Side-chain changes in a minibinder against a Thermoprotei metallopeptidase

The target was a metallopeptidase from Thermoprotei.

Target sequence: MKKLARCDINDILEEIKGIPELSYLDKERISFIVSRGSMSNAYAKIYGLHREIQVGFGIPPIYVIEFLCEKVSSLNMDEAFIILIHELLHIPPKFSGGLRPHGKHVNNFIARKLSMKIAHEVKAKFYERVSFCCDEKNPNFRRISSKIHSGKKSRL

Starting binder: MRRYVYIYDSDGNEIRVRLTMRRTPDGLDFEYVYEGSDEEEEELAEAVMEAMIELIRRLLRRR

The predicted pose of the binder on its target:
């Protein structure tokens, strides 16, 4: 059974914007979550919404990054940060929408290269933050129950 | 307003969700419905949509 928690890394995203190649990032349009109980082999994933929500509601593209706690726990600080950069690279420059595919502009070699431009203290802060968010006793973990019904709501 | 939207990832996998927004006296009310039958896909859609609705709420903050 999968559990998720919001994990606020906005301060870290501001540091990452210091890299010219990533200066286009907008923390107001990126949400970061951690999950436990996933069966995926991935360390992290990034999600976007297709153009319908952008057009229909008049909002810019938004993204969610998920770190999978069980997979990330096997990573050291530098490896975890490279994965964060990798997922951020999927966001197109100018926030034009969509996700850039793996390839020339999105790969682990580029992510590693850019990660080396960031101070060790920022990487340590990120690692500590994710470790805190991923703690099994984190009270913010919300259980995602298996339901045969749909129709979830969220209010202001 | 009611629209179909797609959650998609970097591998091109897509999940269609029906999103409804209503203005109420208390503010904006969002509802999403996953209309498929895959339990794992539904759980993913729920997790992602809740995080995204919070971002949308902040971007559309009006008082």
């Amino acid at each position: 059974m999968k559990k998720l928690a919001r994990c606020d890394i906005n301060d870290i995203l501001e540091e990452i914007k210091g890299i010219p190649e990533l200066s286009y990032l907008d923390k107001e349009r990126i949400s970061f979550i951690v999950s436990r109980g996933s069966m995926s082999n991935a360390y992290a994933k990034i999600y976007g919404l297709h153009r319908e929500i952008q057009v229909g509601f008049g909002i810019p593209p938004i993204y969610v990054i998920e770190f999978l706690c069980e997979k990330v726990s096997s990573l050291n600080m530098d490896e975890a940060f490279i994965i964060l950069i990798h997922e951020l690279l999927h966001i197109p420059p100018k926030f034009s929408g969509g996700l850039r595919p793996h390839g020339k502009h999105v790969n682990n070699f580029i992510a590693r290269k850019l990660s080396m431009k960031i101070a060790h203290e920022v990487k340590a802060k990120f690692y500590e933050r994710v470790s805190f968010c991923c703690d099994e006793k984190n009270p913010n973990f919300r259980r995602i129950s298996s339901k045969i019904h749909s129709g979830k709501k969220s209010r202001l | 307003m009611r629209r179909y939207v797609y959650i998609y990832d970097s591998d091109g996998n897509e999940i269609r969700v029906r999103l409804t927004m209503r203005r109420t006296p208390d503010g904006l009310d969002f509802e999403y419905v996953y209309e498929g039958s895959d339990e794992e896909e539904e759980e993913l859609a729920e997790a992602v949509m809740e995080a995204m609705i919070e971002l949308i709420r902040r971007l559309l903050r009006r008082r």

All structures and binding effects below are estimates from structure prediction, not measurements.

1. Binder V was changed to Y at position 48 and L to I at position 60, both in the helix, where they had packed on target Y47 and I59, respectively. According to the structural model, the pair decreased binding, and the starting design remained the template. No reliable complex emerged. Tyrosine may have been too large beside target Y47, although the two changes were not separated.

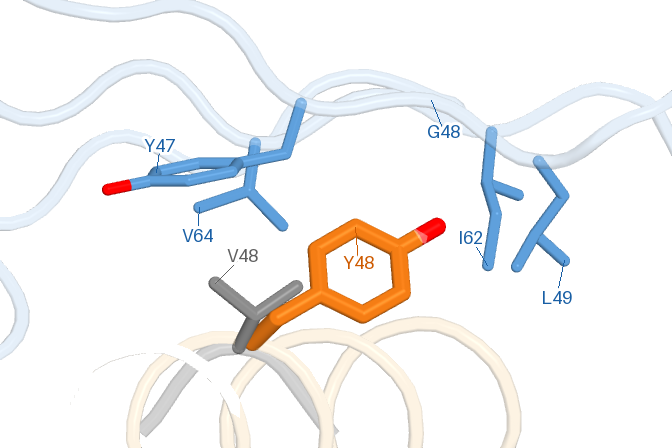
V to Y at binder position 48, near target Y47, I62 and V64, with the old side chain gray, the new one orange and target residues blue. Dashes in these pictures mark polar contacts in a single prediction; the discussion ignores those that don't recur across predictions.

2. In the first strand, V became Y at position 5 and Y became M at position 8. V5 had touched target I53, while Y8 had hydrogen-bonded to the G48 and G98 backbones and packed on G48, L49, G98 and L99. The variant's predicted affinity was roughly maintained, and the template stood. M8 kept only the backbone bond to G48, but Y5 additionally reached target F57, possibly offsetting the lost packing.

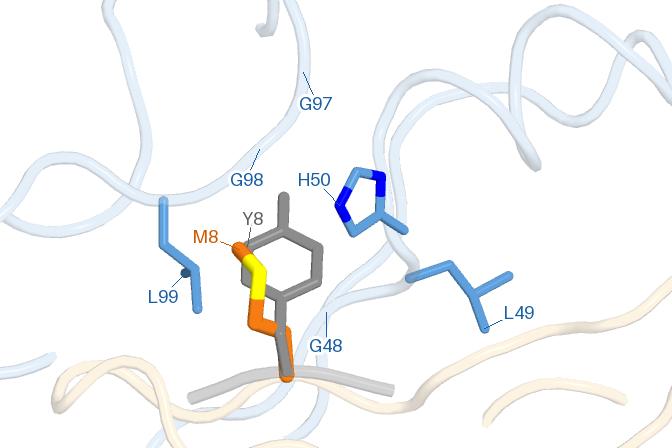
Y to M at binder position 8, near target G48, L49, G98 and L99.

3. Y became I at position 6, which paired with the backbone of target H50, and L became W at position 59, which had only grazed target E28, R29 and I62. The substitutions enhanced predicted affinity and entered the template. I6 preserved the pairing, which needs no particular side chain. W59 packed on target G58, I59 and P60, so its broad ring plausibly covered nonpolar surface that leucine had missed.

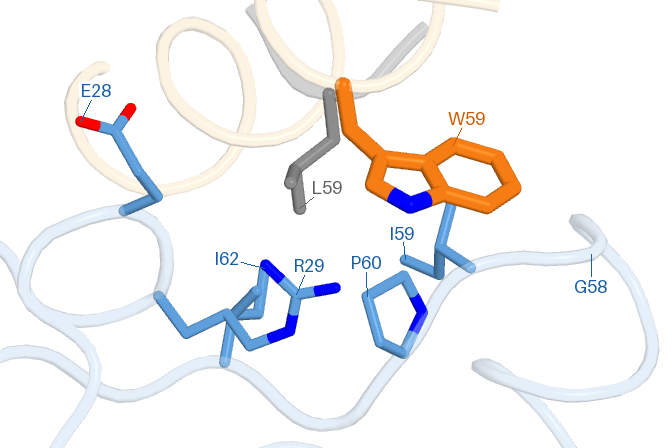
L to W at binder position 59, near target G58, I59 and P60.

4. This round changed S to T at position 10, F to Y at position 30 and L to F at position 55. S10 had touched target H90, F30 had brushed K152 and S154, and L55 had packed on R29, I30, S31 and I62. In the model, binding decreased sharply, and the changes were discarded. The binder could not be placed with confidence. A rigid ring may have crowded the site at position 55, but any of the enlarged side chains could have contributed.

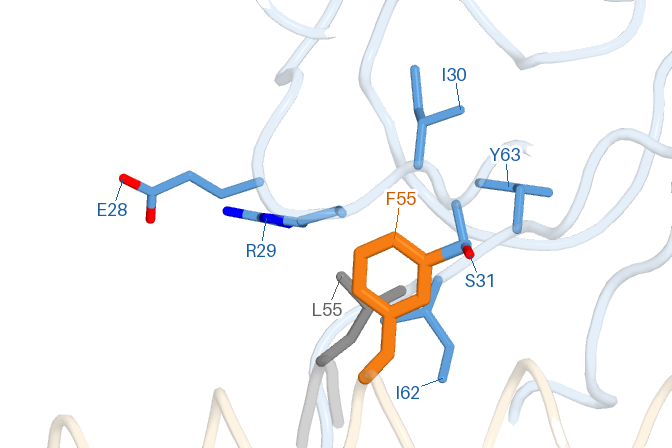
L to F at binder position 55, near target R29, I30, S31 and I62.

5. F became H at position 30, lightly in contact with target K152 and S154, and E became S at position 42, which had no stable partner. The variant's predicted affinity decreased, and the template was kept. H30 packed on target S150 and G151 and formed a backbone bond with G151, while binder V5 and V48 lost target L49 and V64, respectively. The new loop contacts may have been a poor exchange for that hydrophobic packing.

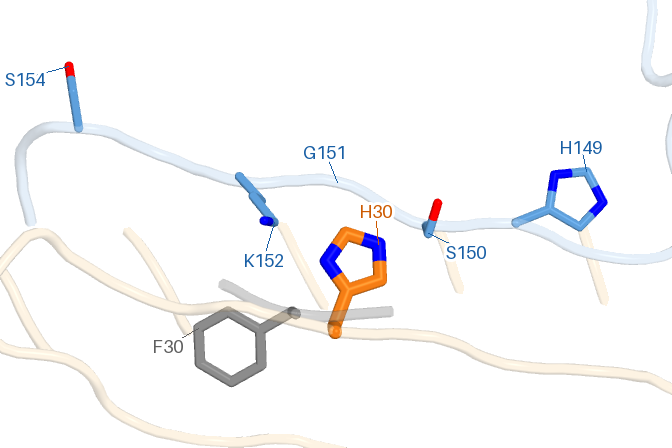
F to H at binder position 30, near target S150, G151 and K152.

6. V became A at position 5, which had touched target L49 and I53, and L became M at position 55, set against target R29, I30, S31 and I62. The substitutions enhanced modelled affinity and were carried forward. A5 retained only I53, and M55 kept the partners of leucine. Flexible methionine may have fitted that surface better, but the contacts alone did not explain the gain.

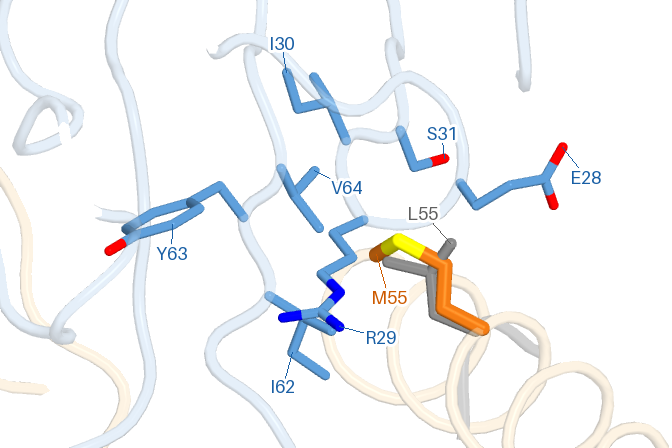
L to M at binder position 55, near target R29, I30, S31 and I62.

7. Y became S at position 32, which had skimmed target K153, and E became D at position 40, which had packed on target K2. According to the model, binding was essentially unaffected, so the template stood. S32 had no lasting contact. D40 stayed against K2, hydrogen-bonded to its backbone and formed a salt bridge with target R143. These exposed polar contacts, competing with water, perhaps added little.

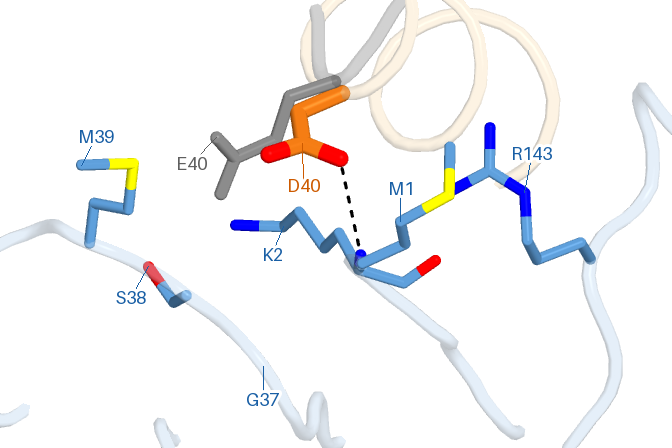
E to D at binder position 40, near target K2 and R143.

8. The changes were D to R at position 29, Y to S at position 32 and V to I at position 48. D29 and Y32 had marginal contacts with target R155 and K153, whereas V48 had packed on target Y47 and V64. The variant's predicted affinity increased, and it became the template. R29 of the binder had no steady partner, and S32 only grazed target G151. I48 kept both partners, suggesting that one extra carbon filled space that the tyrosine of round 1 may have overfilled, though this change was not isolated.

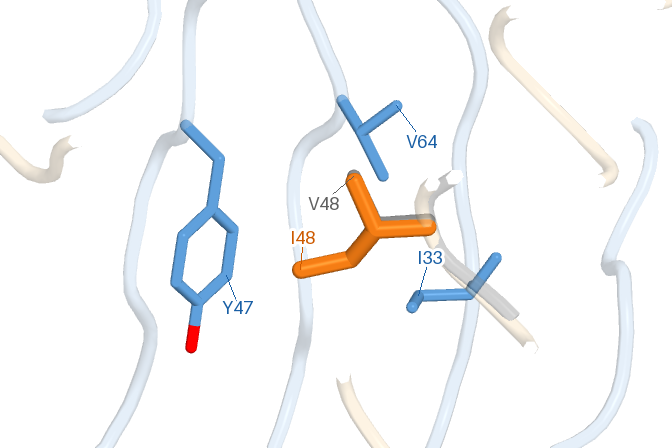
V to I at binder position 48, near target I33, Y47 and V64.

9. D became A at position 9, next to target Y47, and E became L at position 40, next to target K2. The substitutions reduced predicted affinity and were dropped. Both new residues kept those neighbors, so the contacts did not explain the loss. Removing two negative charges, one beside a lysine, may have weakened electrostatic attraction.

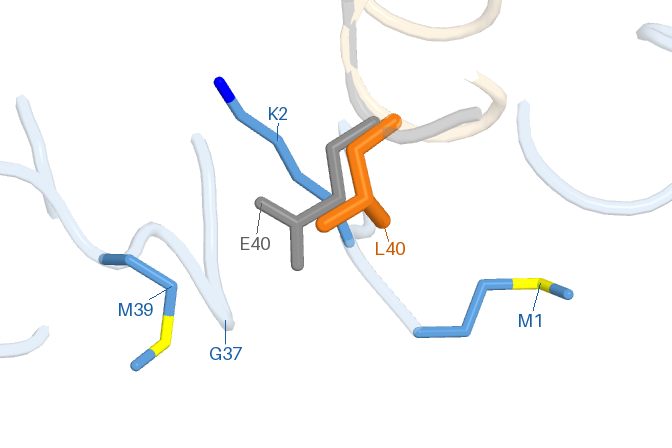
E to L at binder position 40, near target K2 and M39.

10. This round changed Y to F at position 8, E to N at position 46, R to E at position 57 and L to F at position 60. Y8 had lain across target G48, L49, H50, G98 and L99. E46 had barely reached target K147, R57 target L156, and L60 target F57 and I59. According to the model, binding increased, and all four changes joined the template. F8 kept the packing but lost the hydrogen bond to G98, N46 met target H149, E57 had no stable partner, and F60 packed on target I59. Firmer packing at positions 46 and 60 was a plausible cause.

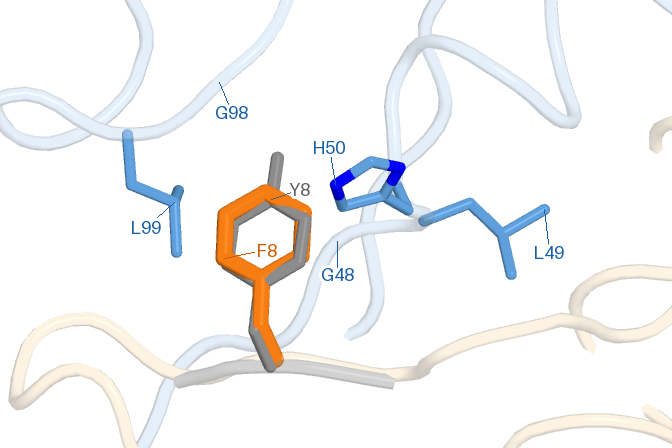
Y to F at binder position 8, near target G48, L49, H50, G98 and L99.

11. L became P at position 44, which had packed on target Y47, and E became M at position 50, which had brushed target R6. The variant's computed affinity decreased, leaving the template in place. P44 touched target K2 and L4 instead of Y47, M50 made only glancing contacts, and binder E40 lost target K2 and M39. Proline may have both distorted the helix and removed a well-fitting leucine.

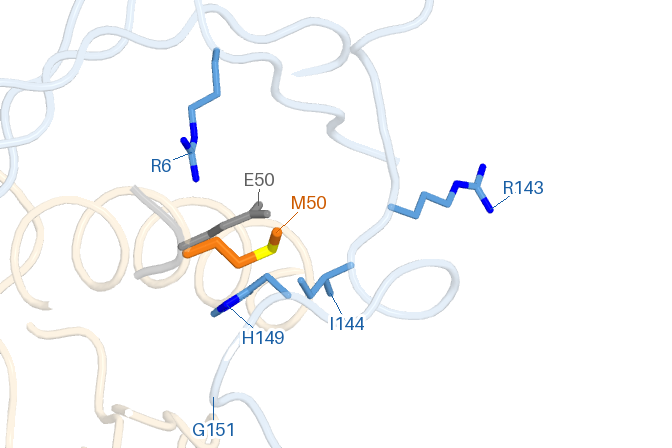
E to M at binder position 50, near target R6 and H149.

12. F reverted to Y at position 8, on the target surface from G48 to H50 and at G98 and L99, and E became A at position 43, loosely touching target K2 and L4. The substitutions were about neutral for predicted affinity and were not retained. Both positions kept their contacts, and Y8 did not regain its bond to G98. The hydroxyl therefore seemed unimportant, and its removal probably did not drive the gain in round 10.

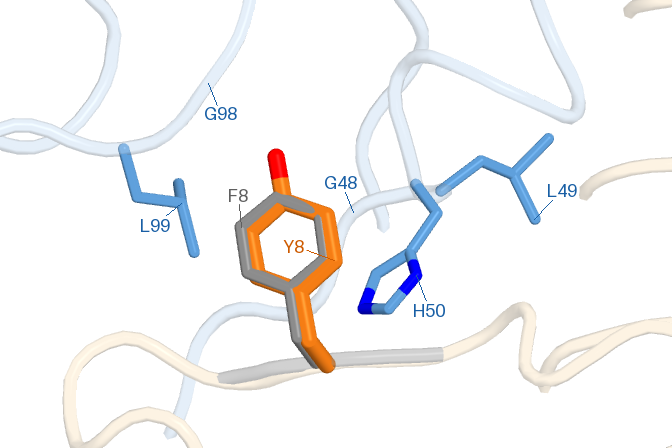
F to Y at binder position 8, near target G48, L49, H50, G98 and L99.

13. The changes were I to T at position 7, S to E at position 32, E to T at position 43 and L to V at position 44. I7 and L44 had both packed on target Y47, while S32 had grazed target H149 and G151, and E43 target K2 and L4. In the model, binding fell steeply, and the template was unchanged. No dependable binding geometry was found. Shrinking two hydrophobic partners of Y47 was a likely cause, and branched threonine and valine also tend to destabilize helices.

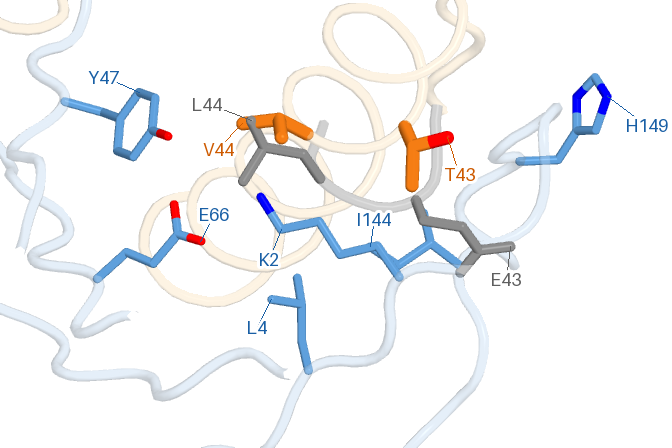
L to V at binder position 44 and E to T at position 43, near target K2, L4 and Y47.

14. E became K at position 31, which had touched target K152, and E became Q at position 54, which had formed a salt bridge with target R6. The variant's predicted affinity was approximately maintained, and the template stood. K31 lost its contact, as might be expected between like charges, while Q54 hydrogen-bonded to R6. A neutral acceptor apparently sufficed there.

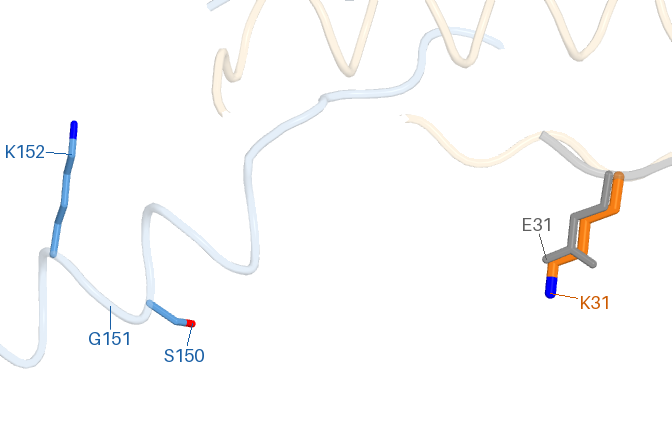
E to K at binder position 31, near target S150, G151 and K152.

15. D became N at position 9, I became R at position 53 and W became F at position 59. D9 had touched target Y47, binder I53 had no regular partner, and W59 had packed on target P60. The substitutions reduced predicted affinity and were not adopted. N9 and F59 kept those partners and R53 found none, so the contacts gave no clear reason. The smaller ring or, as in round 9, the lost charge at position 9 may have mattered.

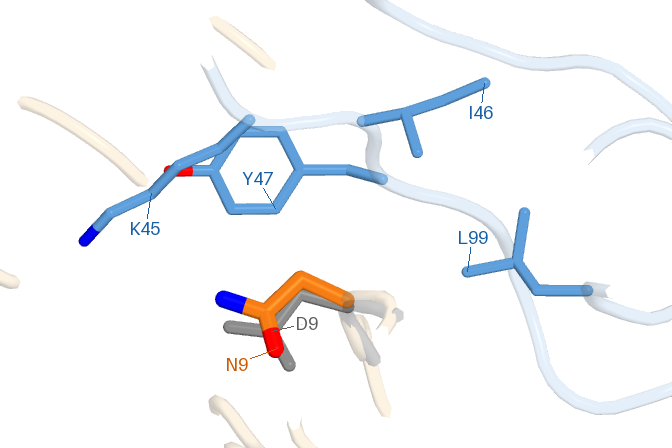
D to N at binder position 9, near target K45, Y47 and L99.

16. L became M at position 44 and M became T at position 49, where the old residues had packed on target Y47 and L49, respectively. According to the model, binding decreased greatly, and the template was kept. M44 still touched Y47, but T49 no longer reached L49. Losing that hydrophobic contact probably contributed, and the shape of leucine may also have mattered, since every variant altered at position 44 fared worse.

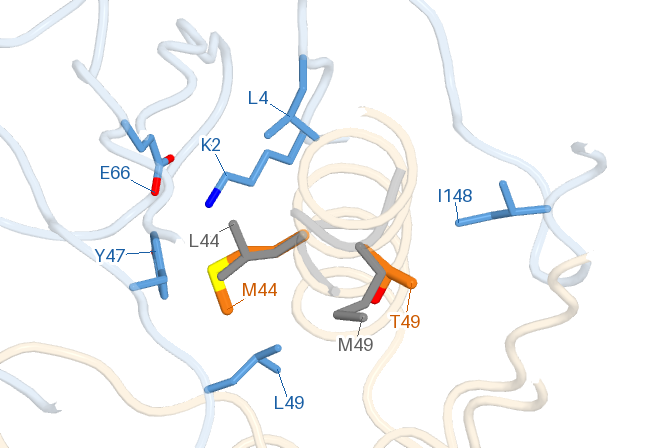
L to M at binder position 44 and M to T at position 49, near target Y47 and L49.

The best design was the template from round 10, which combined the changes of rounds 3, 6, 8 and 10. It had a confidently modelled interface and was predicted to bind far better than the starting design.

Final binder: MRRYAIIFDSDGNEIRVRLTMRRTPDGLRFESVYEGSDEEEEELANAIMEAMIEMIERWFRRR

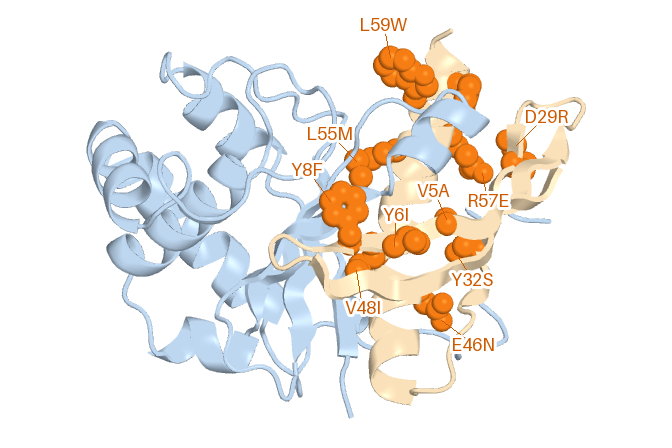
The final complex, with the target pale blue, the binder pale orange and side chains that differ from the start as orange spheres.

The predictions favored a binder whose first strand paired with the backbone of target G48 and H50 through positions 8 and 6. Either F or Y at position 8 covered target L49, G98 and L99. Around target Y47, L49, I62 and V64, they favored closely fitted hydrophobic side chains: I7, L44, I48, M49 and M52. Further along the helix, the best design placed flexible M55 against target residues 29 to 31 and I62, W59 on target P60, and F60 on target I59. Binder M1, L19, M21 and F30 gathered around target F57.

At the polar edge, the predictions favored keeping acids at binder positions 9 and 40, accepted E or Q opposite target R6, and seemed tolerant at position 31. They disfavored variants with aromatic rings at positions 48 or 55, replacements for L44 or F30, or threonine at positions 7 or 49. Because every round combined changes, these preferences for individual positions remained inferences.